# Mutating a nanobody against transcription factor Pcc1

The target is transcription factor Pcc1 from Oxymonadida, possibly a single domain of it: MEITCDISVDTKNNEDAVILQRALSVDPDLFPQQSSRLLTTNNNQLLIHFRAISAKNLRVNVSGFMDLLALSLQALALADKMQ

The starting nanobody, numbered sequentially along its chain, is: QVQLVESGGGLVQAGGSLRLSCAASGRTSSIYIMGWFRQAPGKEREFVAAINWRDGSTYYADSVKGRFTISRDNAKNTVYLQMNSLKPEDTAVYYCAAHVIDYTGGERYLGIYWGQGTQVTVSS

A model of the two together, with the target as the first chain:
């Protein structure tokens, strides 16, 4: 049976949510039979739907994605500060 | 529009050291974060270390803290990963990554660029 997780990330504005959705969607799942994710946006929210075959696979996929998201958010924040 | 080339991988015995390099070219003025990820066979890619390109702040995964050091040479647009006290579990392909913010055509764009990877193998 498939295990799922939904994460909602509040962004500063809709533009940031869309920018993140586009950039992070190009990063493919290497093991799509074991886990996957789908990114959408709703106003100032980035929405991530994770699917996995086990709790361990879910945790690893979520953790890896959140690391990449955190770096992306830092990059956006730095760009805003410098402009 | 940014190209990343890793080097410095190889075979090393446990307890040994390696230094990885990642040279960036292209539109490097738009780089804000550079870092390293790694992927062992049959496993998901995991974060290793990152450096804030503006202020030099560094971030490390818990599994490598105290053993690995990320640094940069701004003049060469290059990031380094010094890996000490290597363990067999550090065996992986190491990928350099860059987070780029660009304002092409007045629109803000976030790009995440990856190198081809360099193999690190730590034997016991």

All structures and effects on binding described here are predictions, not measurements.

Mutant 1. Y32R/Y59W/I112V alters each of the nanobody's binding loops. Tyr32 in CDR1 lies against target Ala75, Leu78, Ala79 and Met82, Tyr59 in CDR2 against Gln74, and Ile112 in CDR3 against Leu68. The combination is computed to be strongly unfavorable, so the starting sequence remains the working design. Trp59 keeps its contact, but Arg32 loses Ala79, and Val112 leaves Leu68 and only grazes Ser72. A charge on a nonpolar patch and a shorter side chain at 112 could both contribute.

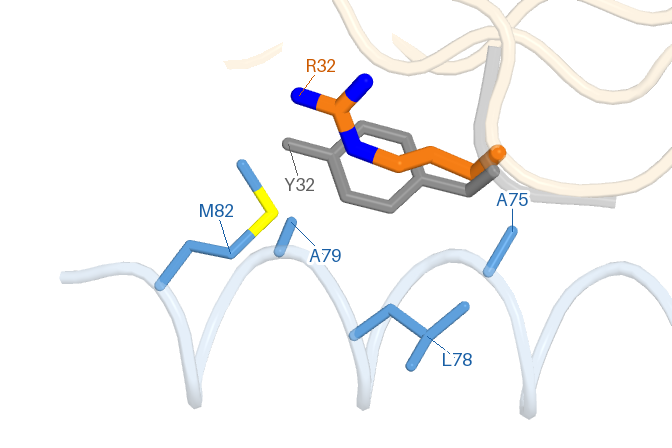
Y32R beside target Ala75, Leu78, Ala79 and Met82, with the old side chain gray, the new one orange and target residues blue. Only one of the repeated predictions is pictured each time, with dashes for its possible hydrogen bonds; the discussion ignores those that don't recur across predictions.

Mutant 2. In I33W/A50V/L110Q, the replaced residues all face target helices: Ile33 touches Leu71, Gln74 and Ala75, Ala50 touches Leu71, and Leu110 touches Ile19, Ala23 and Ser72. This set is computed to be highly unfavorable and is dropped. No reliable bound arrangement emerges. Added bulk may crowd target Leu71, or glutamine may be too polar for the site around Ile19.

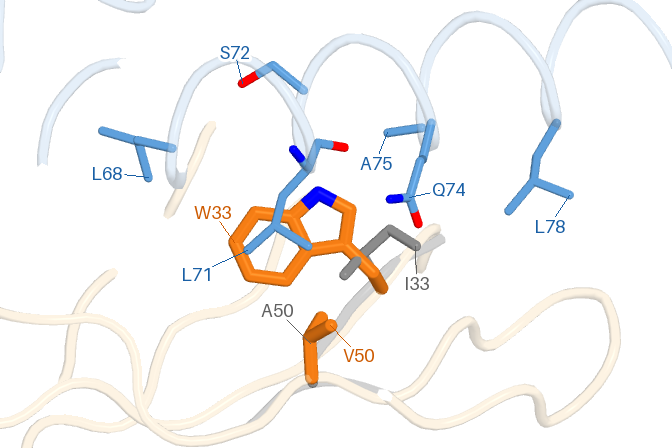
I33W and A50V overlaid on the working design's pose, near target Leu71, Gln74, Ala75 and Leu78.

Mutant 3. R54Y/R108S removes two arginines. Arg54 in CDR2 rests on target Met82 and Lys81, whose charge it shares, while Arg108 in CDR3 forms salt bridges with Asp16 and Asp80 and leans on Ile19. The pair is computed to be unfavorable and is not kept. Tyr54 lies on Leu78 and Met82, and binder Asn52 loses its contact with Leu78. Ser108 just reaches Ile19, and the loss of the salt bridges probably outweighs any relief of repulsion at 54.

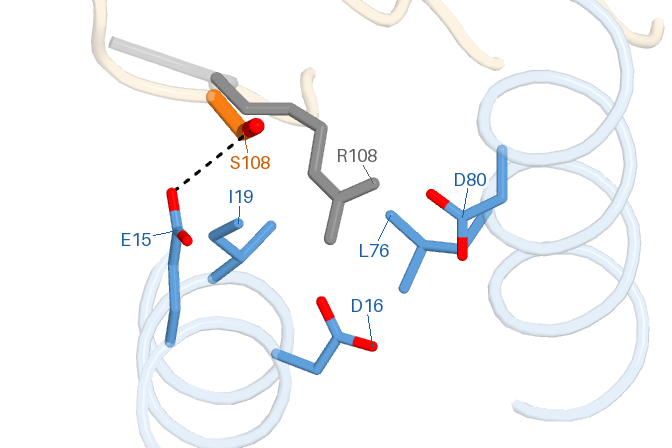
R108S with target Asp16, Ile19 and Asp80.

Mutant 4. D102F/R108K replaces Asp102, a CDR3 residue with no persistent target contact, and the salt-bridging Arg108. The result is computed to be favorable, and this becomes the working design. Lys108 retains the bridges to target Asp16 and Asp80 and the contact with Ile19, while also lying against Glu15 and Leu76. A flexible cation seems well suited to this acidic patch. Phe102 makes no steady contact, although an indirect effect on the loop is possible.

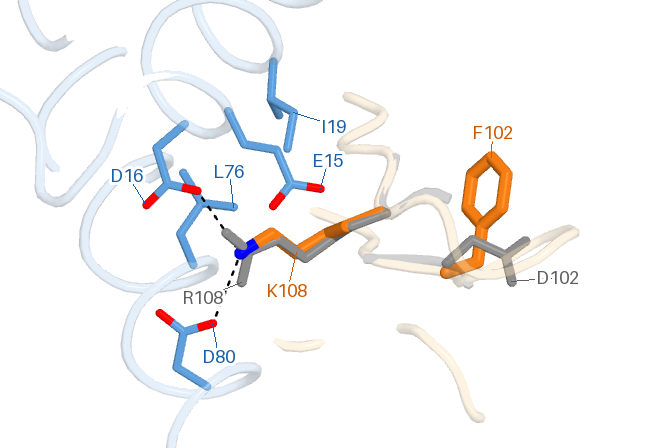
R108K and D102F, shown with target Glu15, Asp16, Ile19, Leu76 and Asp80.

Mutant 5. N52A/R54K changes CDR2, where Asn52 now only brushes target Leu78 and Arg54 rests on Met82. The effect is computed to be neutral, leaving the working design unchanged. Ala52 and Lys54 reproduce those contacts, suggesting that neither the amide nor the guanidinium group is essential.

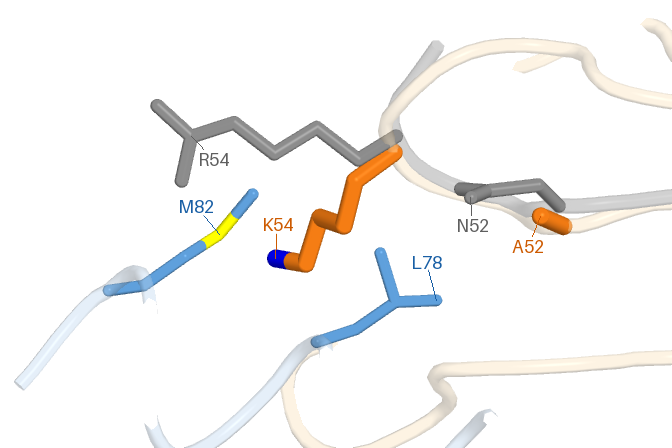
R54K and N52A near target Leu78 and Met82.

Mutant 6. N52M/I112F enlarges Asn52, at the edge of target Leu78, and Ile112, which sits on Leu68. Together they are computed to be strongly unfavorable and are discarded. The complex cannot be modelled with confidence. A ring may not fit beside Leu68, though the longer residue at 52 could also be responsible.

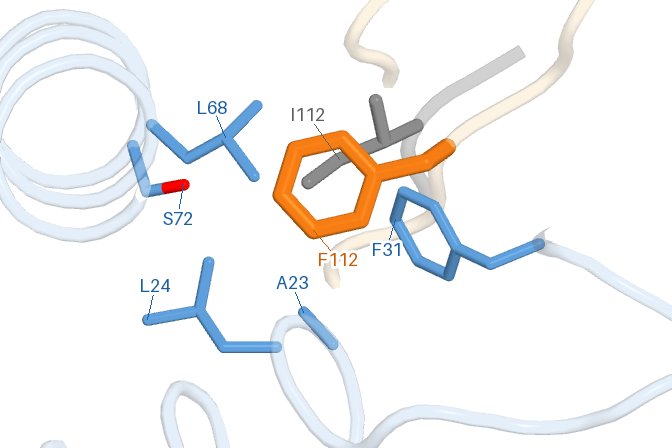
I112F amid target Ala23, Leu24, Phe31, Leu68 and Ser72.

Mutant 7. Y103M/I112W changes CDR3 at Tyr103, which touches the target's terminal Gln83, and again at Ile112 on Leu68. This pair is also computed to be very unfavorable, with no dependable binding geometry, and is set aside. Smaller and larger replacements of Ile112 have now appeared in poor mutants. That suggests a need for a particular shape, although other mutations accompany each one.

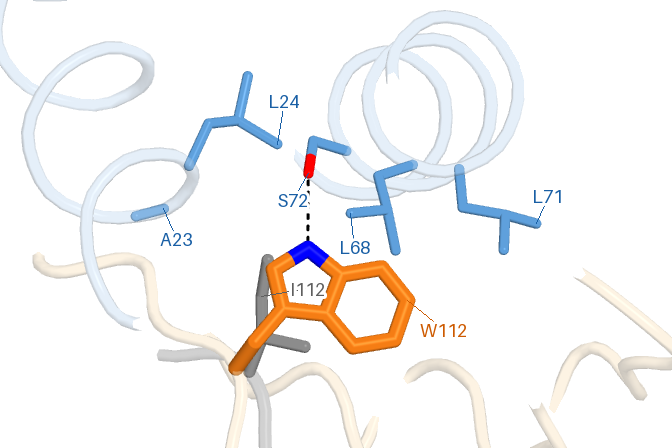
I112W with target Ala23, Leu24, Leu68, Leu71 and Ser72.

Mutant 8. N52E/H99Y/Y103N replaces Asn52 near target Leu78, Tyr103 on Gln83, and His99 in CDR3. His99 lies against target Leu71 and Ser72 and hydrogen-bonds to the serine's side chain and backbone. The net change is computed to be neutral and is not adopted. Glu52 hydrogen-bonds to Gln74, and both it and binder Ile33 rest on Leu78. Tyr99 keeps the packing without the hydrogen bonds, and Asn103 scarcely meets Gln83. Binder Lys108 loses Asp16 and Leu76, and Ile112 loses Leu68, so gains and losses may cancel.

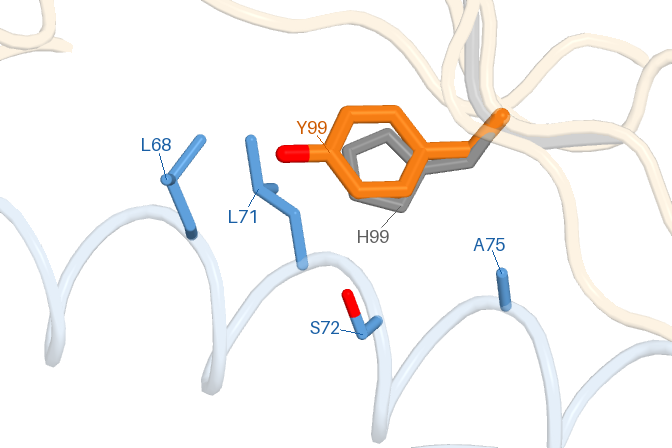
H99Y beside target Leu68, Leu71, Ser72 and Ala75.

Mutant 9. Y103L/L110Y exchanges residue types between Tyr103, on target Gln83, and Leu110, on Ile19 and Ala23. The exchange is computed to be strongly unfavorable and is rejected. No trustworthy complex is predicted. Tyrosine at 110 may force a hydroxyl into a largely nonpolar site, but Leu103 cannot be excluded as a cause.

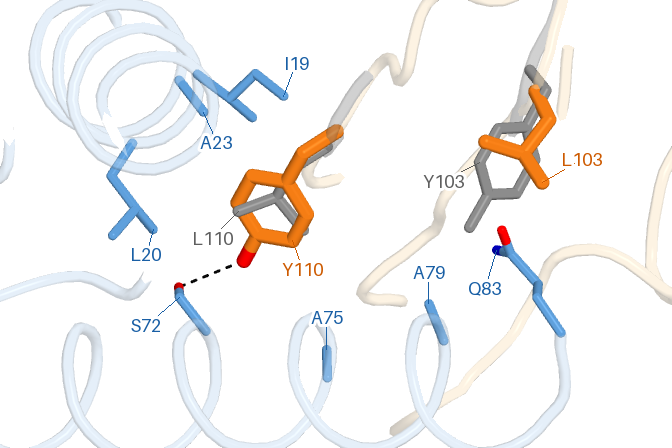
L110Y and Y103L with target Ile19, Leu20, Ala23, Ser72 and Gln83.

Mutant 10. N52R/Y59H/L110Y combines the same substitution of Leu110 with changes at Asn52, near target Leu78, and Tyr59, on Gln74. Again the outcome is computed to be highly unfavorable, and the working design stands. The binding geometry is uncertain here too. Tyr110 is common to this mutant and the previous one, which strengthens the suspicion against it without isolating it.

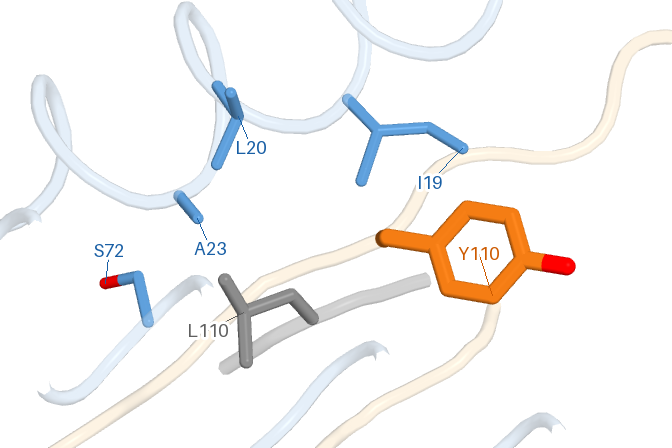
L110Y among target Ile19, Leu20, Ala23 and Ser72.

Mutant 11. S29E/H99F alters Ser29, a CDR1 residue without steady target contact, and His99, which touches target Leu71 and hydrogen-bonds to Ser72. The pair is computed to be favorable and joins the working design. Phe99 gives up the hydrogen bonds but covers Leu68 as well as Leu71 and Ser72, while binder Ile112 loses its contact with Leu68. Covering these leucines with a nonpolar ring plausibly matters more than bonding to the serine. Glu29 makes no lasting contact, and its share is unknown.

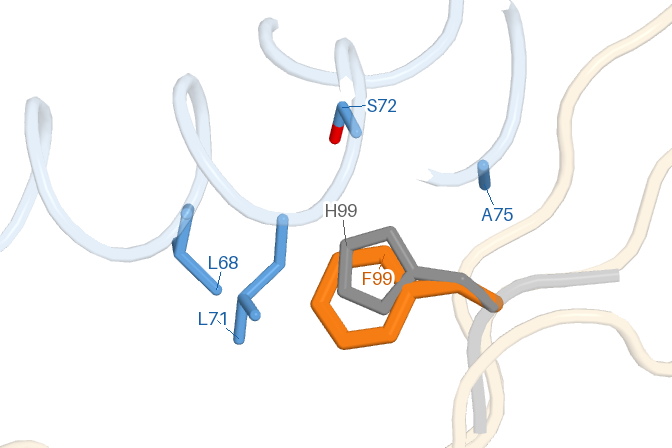
H99F against target Leu68, Leu71, Ser72 and Ala75.

Mutant 12. S30N/I101V/T104V shortens Ile101, which lies on target Ala75, Leu76 and Ala79, and changes Ser30 and Thr104, neither of which touches the target consistently. The trio is computed to be neutral and is left out. Val101 reaches the same target residues, so isoleucine's extra carbon appears dispensable. Asn30 and Val104 gain no steady contacts.

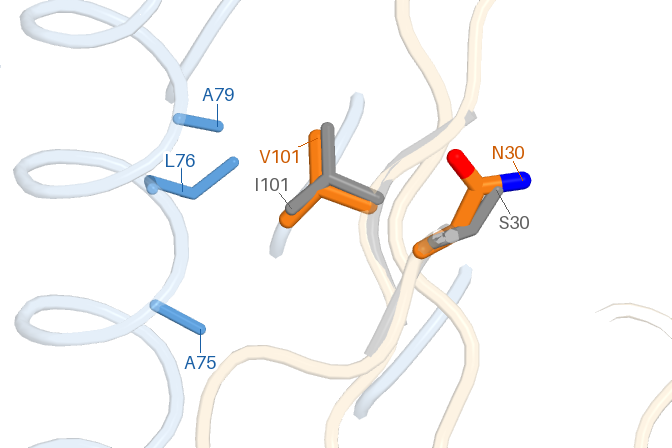
I101V and S30N, shown with target Ala75, Leu76 and Ala79.

Mutant 13. Y59F/K108R removes the hydroxyl from Tyr59, on target Gln74, and restores arginine in place of Lys108, which bridges Asp16 and Asp80 and touches Glu15, Ile19 and Leu76. Computed to be neutral, the pair is not carried forward. Phe59 still meets Gln74. Arg108 keeps the salt bridges and Ile19, loses Glu15 and Leu76, and, like the lysine, sits near the positive target Lys12. Either cation apparently serves, which cautions against crediting mutant 4's gain to lysine alone.

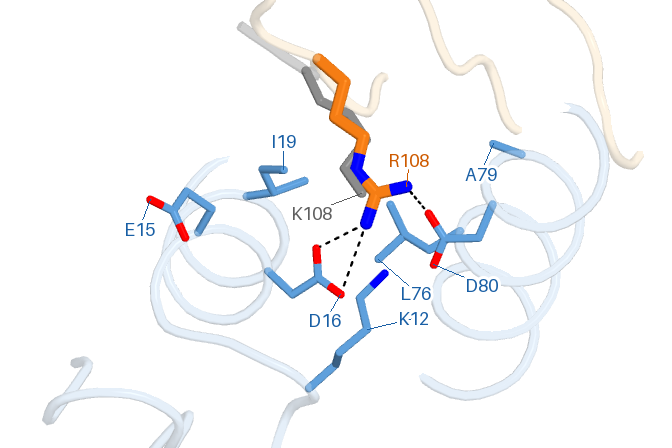
K108R with target Lys12, Glu15, Asp16, Ile19, Leu76 and Asp80.

Mutant 14. N52D/L110M changes Asn52, which grazes target Leu78, and Leu110, which contacts Ile19, Ala23 and Ser72. The outcome is computed to be neutral, and the working design is retained. Asp52 settles against Leu78, and binder Ile33 picks up Gln74. Met110 keeps leucine's contacts and adds Leu76, which binder Lys108 loses. The site at 110 seems to accept another nonpolar side chain.

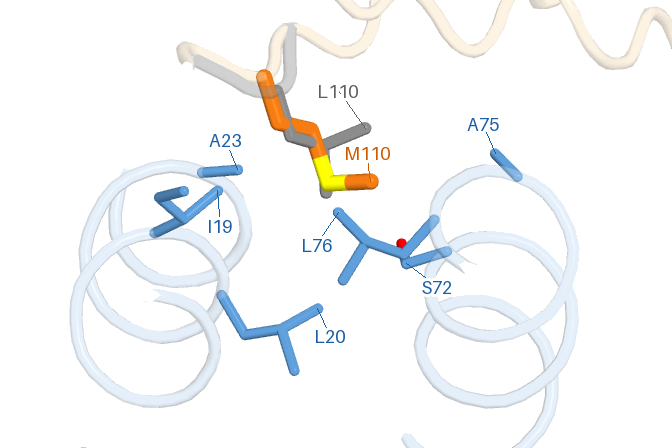
L110M near target Ile19, Ala23, Ser72 and Leu76.

Mutant 15. F99N/Y103R puts polar residues in place of Phe99, on target Leu68, Leu71 and Ser72, and Tyr103, on Gln83. These mutations are computed to be strongly unfavorable and are abandoned. Asn99 keeps Leu71 and hydrogen-bonds to Ser72 but loses Leu68. Arg103 lies against Gln83 and hydrogen-bonds to it and to the Ala79 backbone. The new bonds probably fail to repay the loss of aromatic packing, particularly at 99.

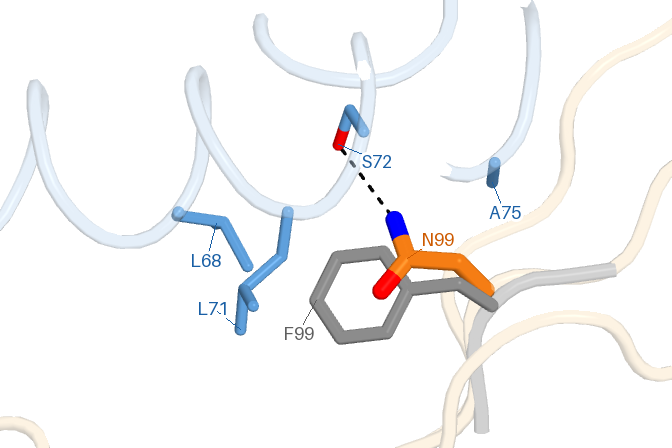
F99N with target Leu68, Leu71, Ser72 and Ala75.

Mutant 16. R54K/I101V/G111Y revisits Arg54, now on target Leu78 and Met82, and Ile101, on Ala75, Leu76 and Ala79. It also replaces Gly111 in CDR3, which has no steady contact. The combination is computed to be favorable and becomes the working design. Lys54 keeps only Met82, Val101 preserves its contacts, and Tyr111 makes no consistent ones. Elsewhere, binder Glu44 gains a hydrogen bond to target Ser35, and Tyr103 gains contact with Ala79 and a hydrogen bond to the Asp80 backbone. Because R54K and I101V each appeared in neutral mutants, Tyr111 may help by shaping the loop, but it is not tested alone.

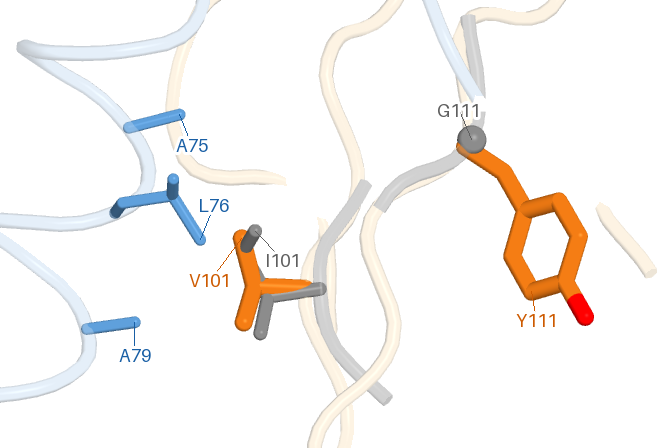
I101V and G111Y, shown with target Ala75, Leu76 and Ala79.

Mutant 17. Y103F/L110F introduces phenylalanine for Tyr103, which touches target Ala79 and Gln83 and hydrogen-bonds to Asp80, and for Leu110, on Ile19, Ala23, Ser72 and Leu76. The change is computed to be neutral and is not taken up. Phe103 keeps its packing but loses the hydrogen bonds. Phe110 adds Leu20, while binder Lys108 loses Leu76. A ring can therefore fit at 110, suggesting that any difficulty with tyrosine there comes from its hydroxyl.

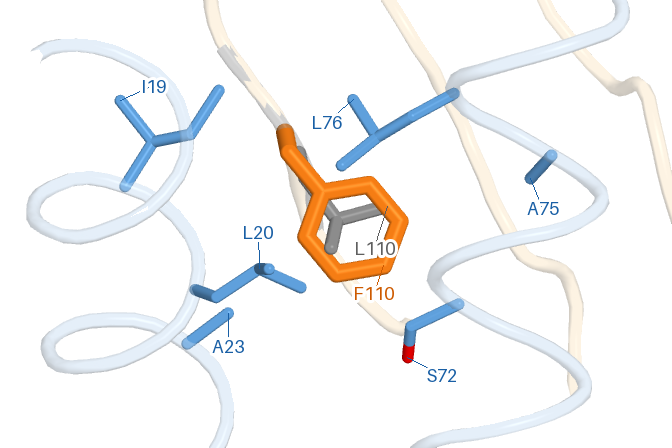
L110F among target Ile19, Leu20, Ala23, Ser72 and Leu76.

The best design overall is mutant 16, carrying S29E/R54K/H99F/I101V/D102F/R108K/G111Y. It is computed to be far more favorable than the starting nanobody, and its interface is predicted with confidence.

Its sequence is: QVQLVESGGGLVQAGGSLRLSCAASGRTESIYIMGWFRQAPGKEREFVAAINWKDGSTYYADSVKGRFTISRDNAKNTVYLQMNSLKPEDTAVYYCAAFVVFYTGGEKYLYIYWGQGTQVTVSS

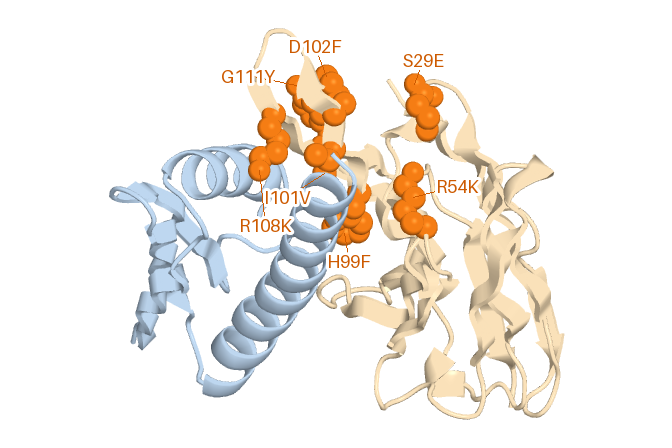
The final complex, with the target pale blue, the nanobody pale orange and side chains that differ from the start as orange spheres.

The predictions favor a binder that covers Pcc1's nonpolar helical surface. Target Leu68 and Leu71 are covered by binder Ile33, Phe37, Phe47, Ala50, Phe99 and Trp114, with a nonpolar ring preferred at 99. The stretch from target Ala75 to Met82 suits Tyr32 and either valine or isoleucine at 101. Binder position 110 should offer leucine, methionine or phenylalanine to target Ile19 and Ala23.

Around this core, the predictions favor lysine or arginine at binder position 108 to pair with target Asp16 and Asp80, and tyrosine or phenylalanine at 103 near Ala79 and Gln83. Framework Arg45 pairs with target Asp27, and Glu44 hydrogen-bonds to Ser35. Binder position 52 tolerates small or acidic residues, and 54 accepts either lysine or arginine. Glu29, Phe102 and Tyr111 accompany predicted gains that their contacts do not explain.

The changes to avoid, all inferred from combined mutations, are removing the positive charge at 108, placing arginine at 32, asparagine at 99, or glutamine or tyrosine at 110, enlarging 33 and 50 together, and replacing Ile112. Extra hydrogen bonds appear to be a poor exchange for close nonpolar packing on this target.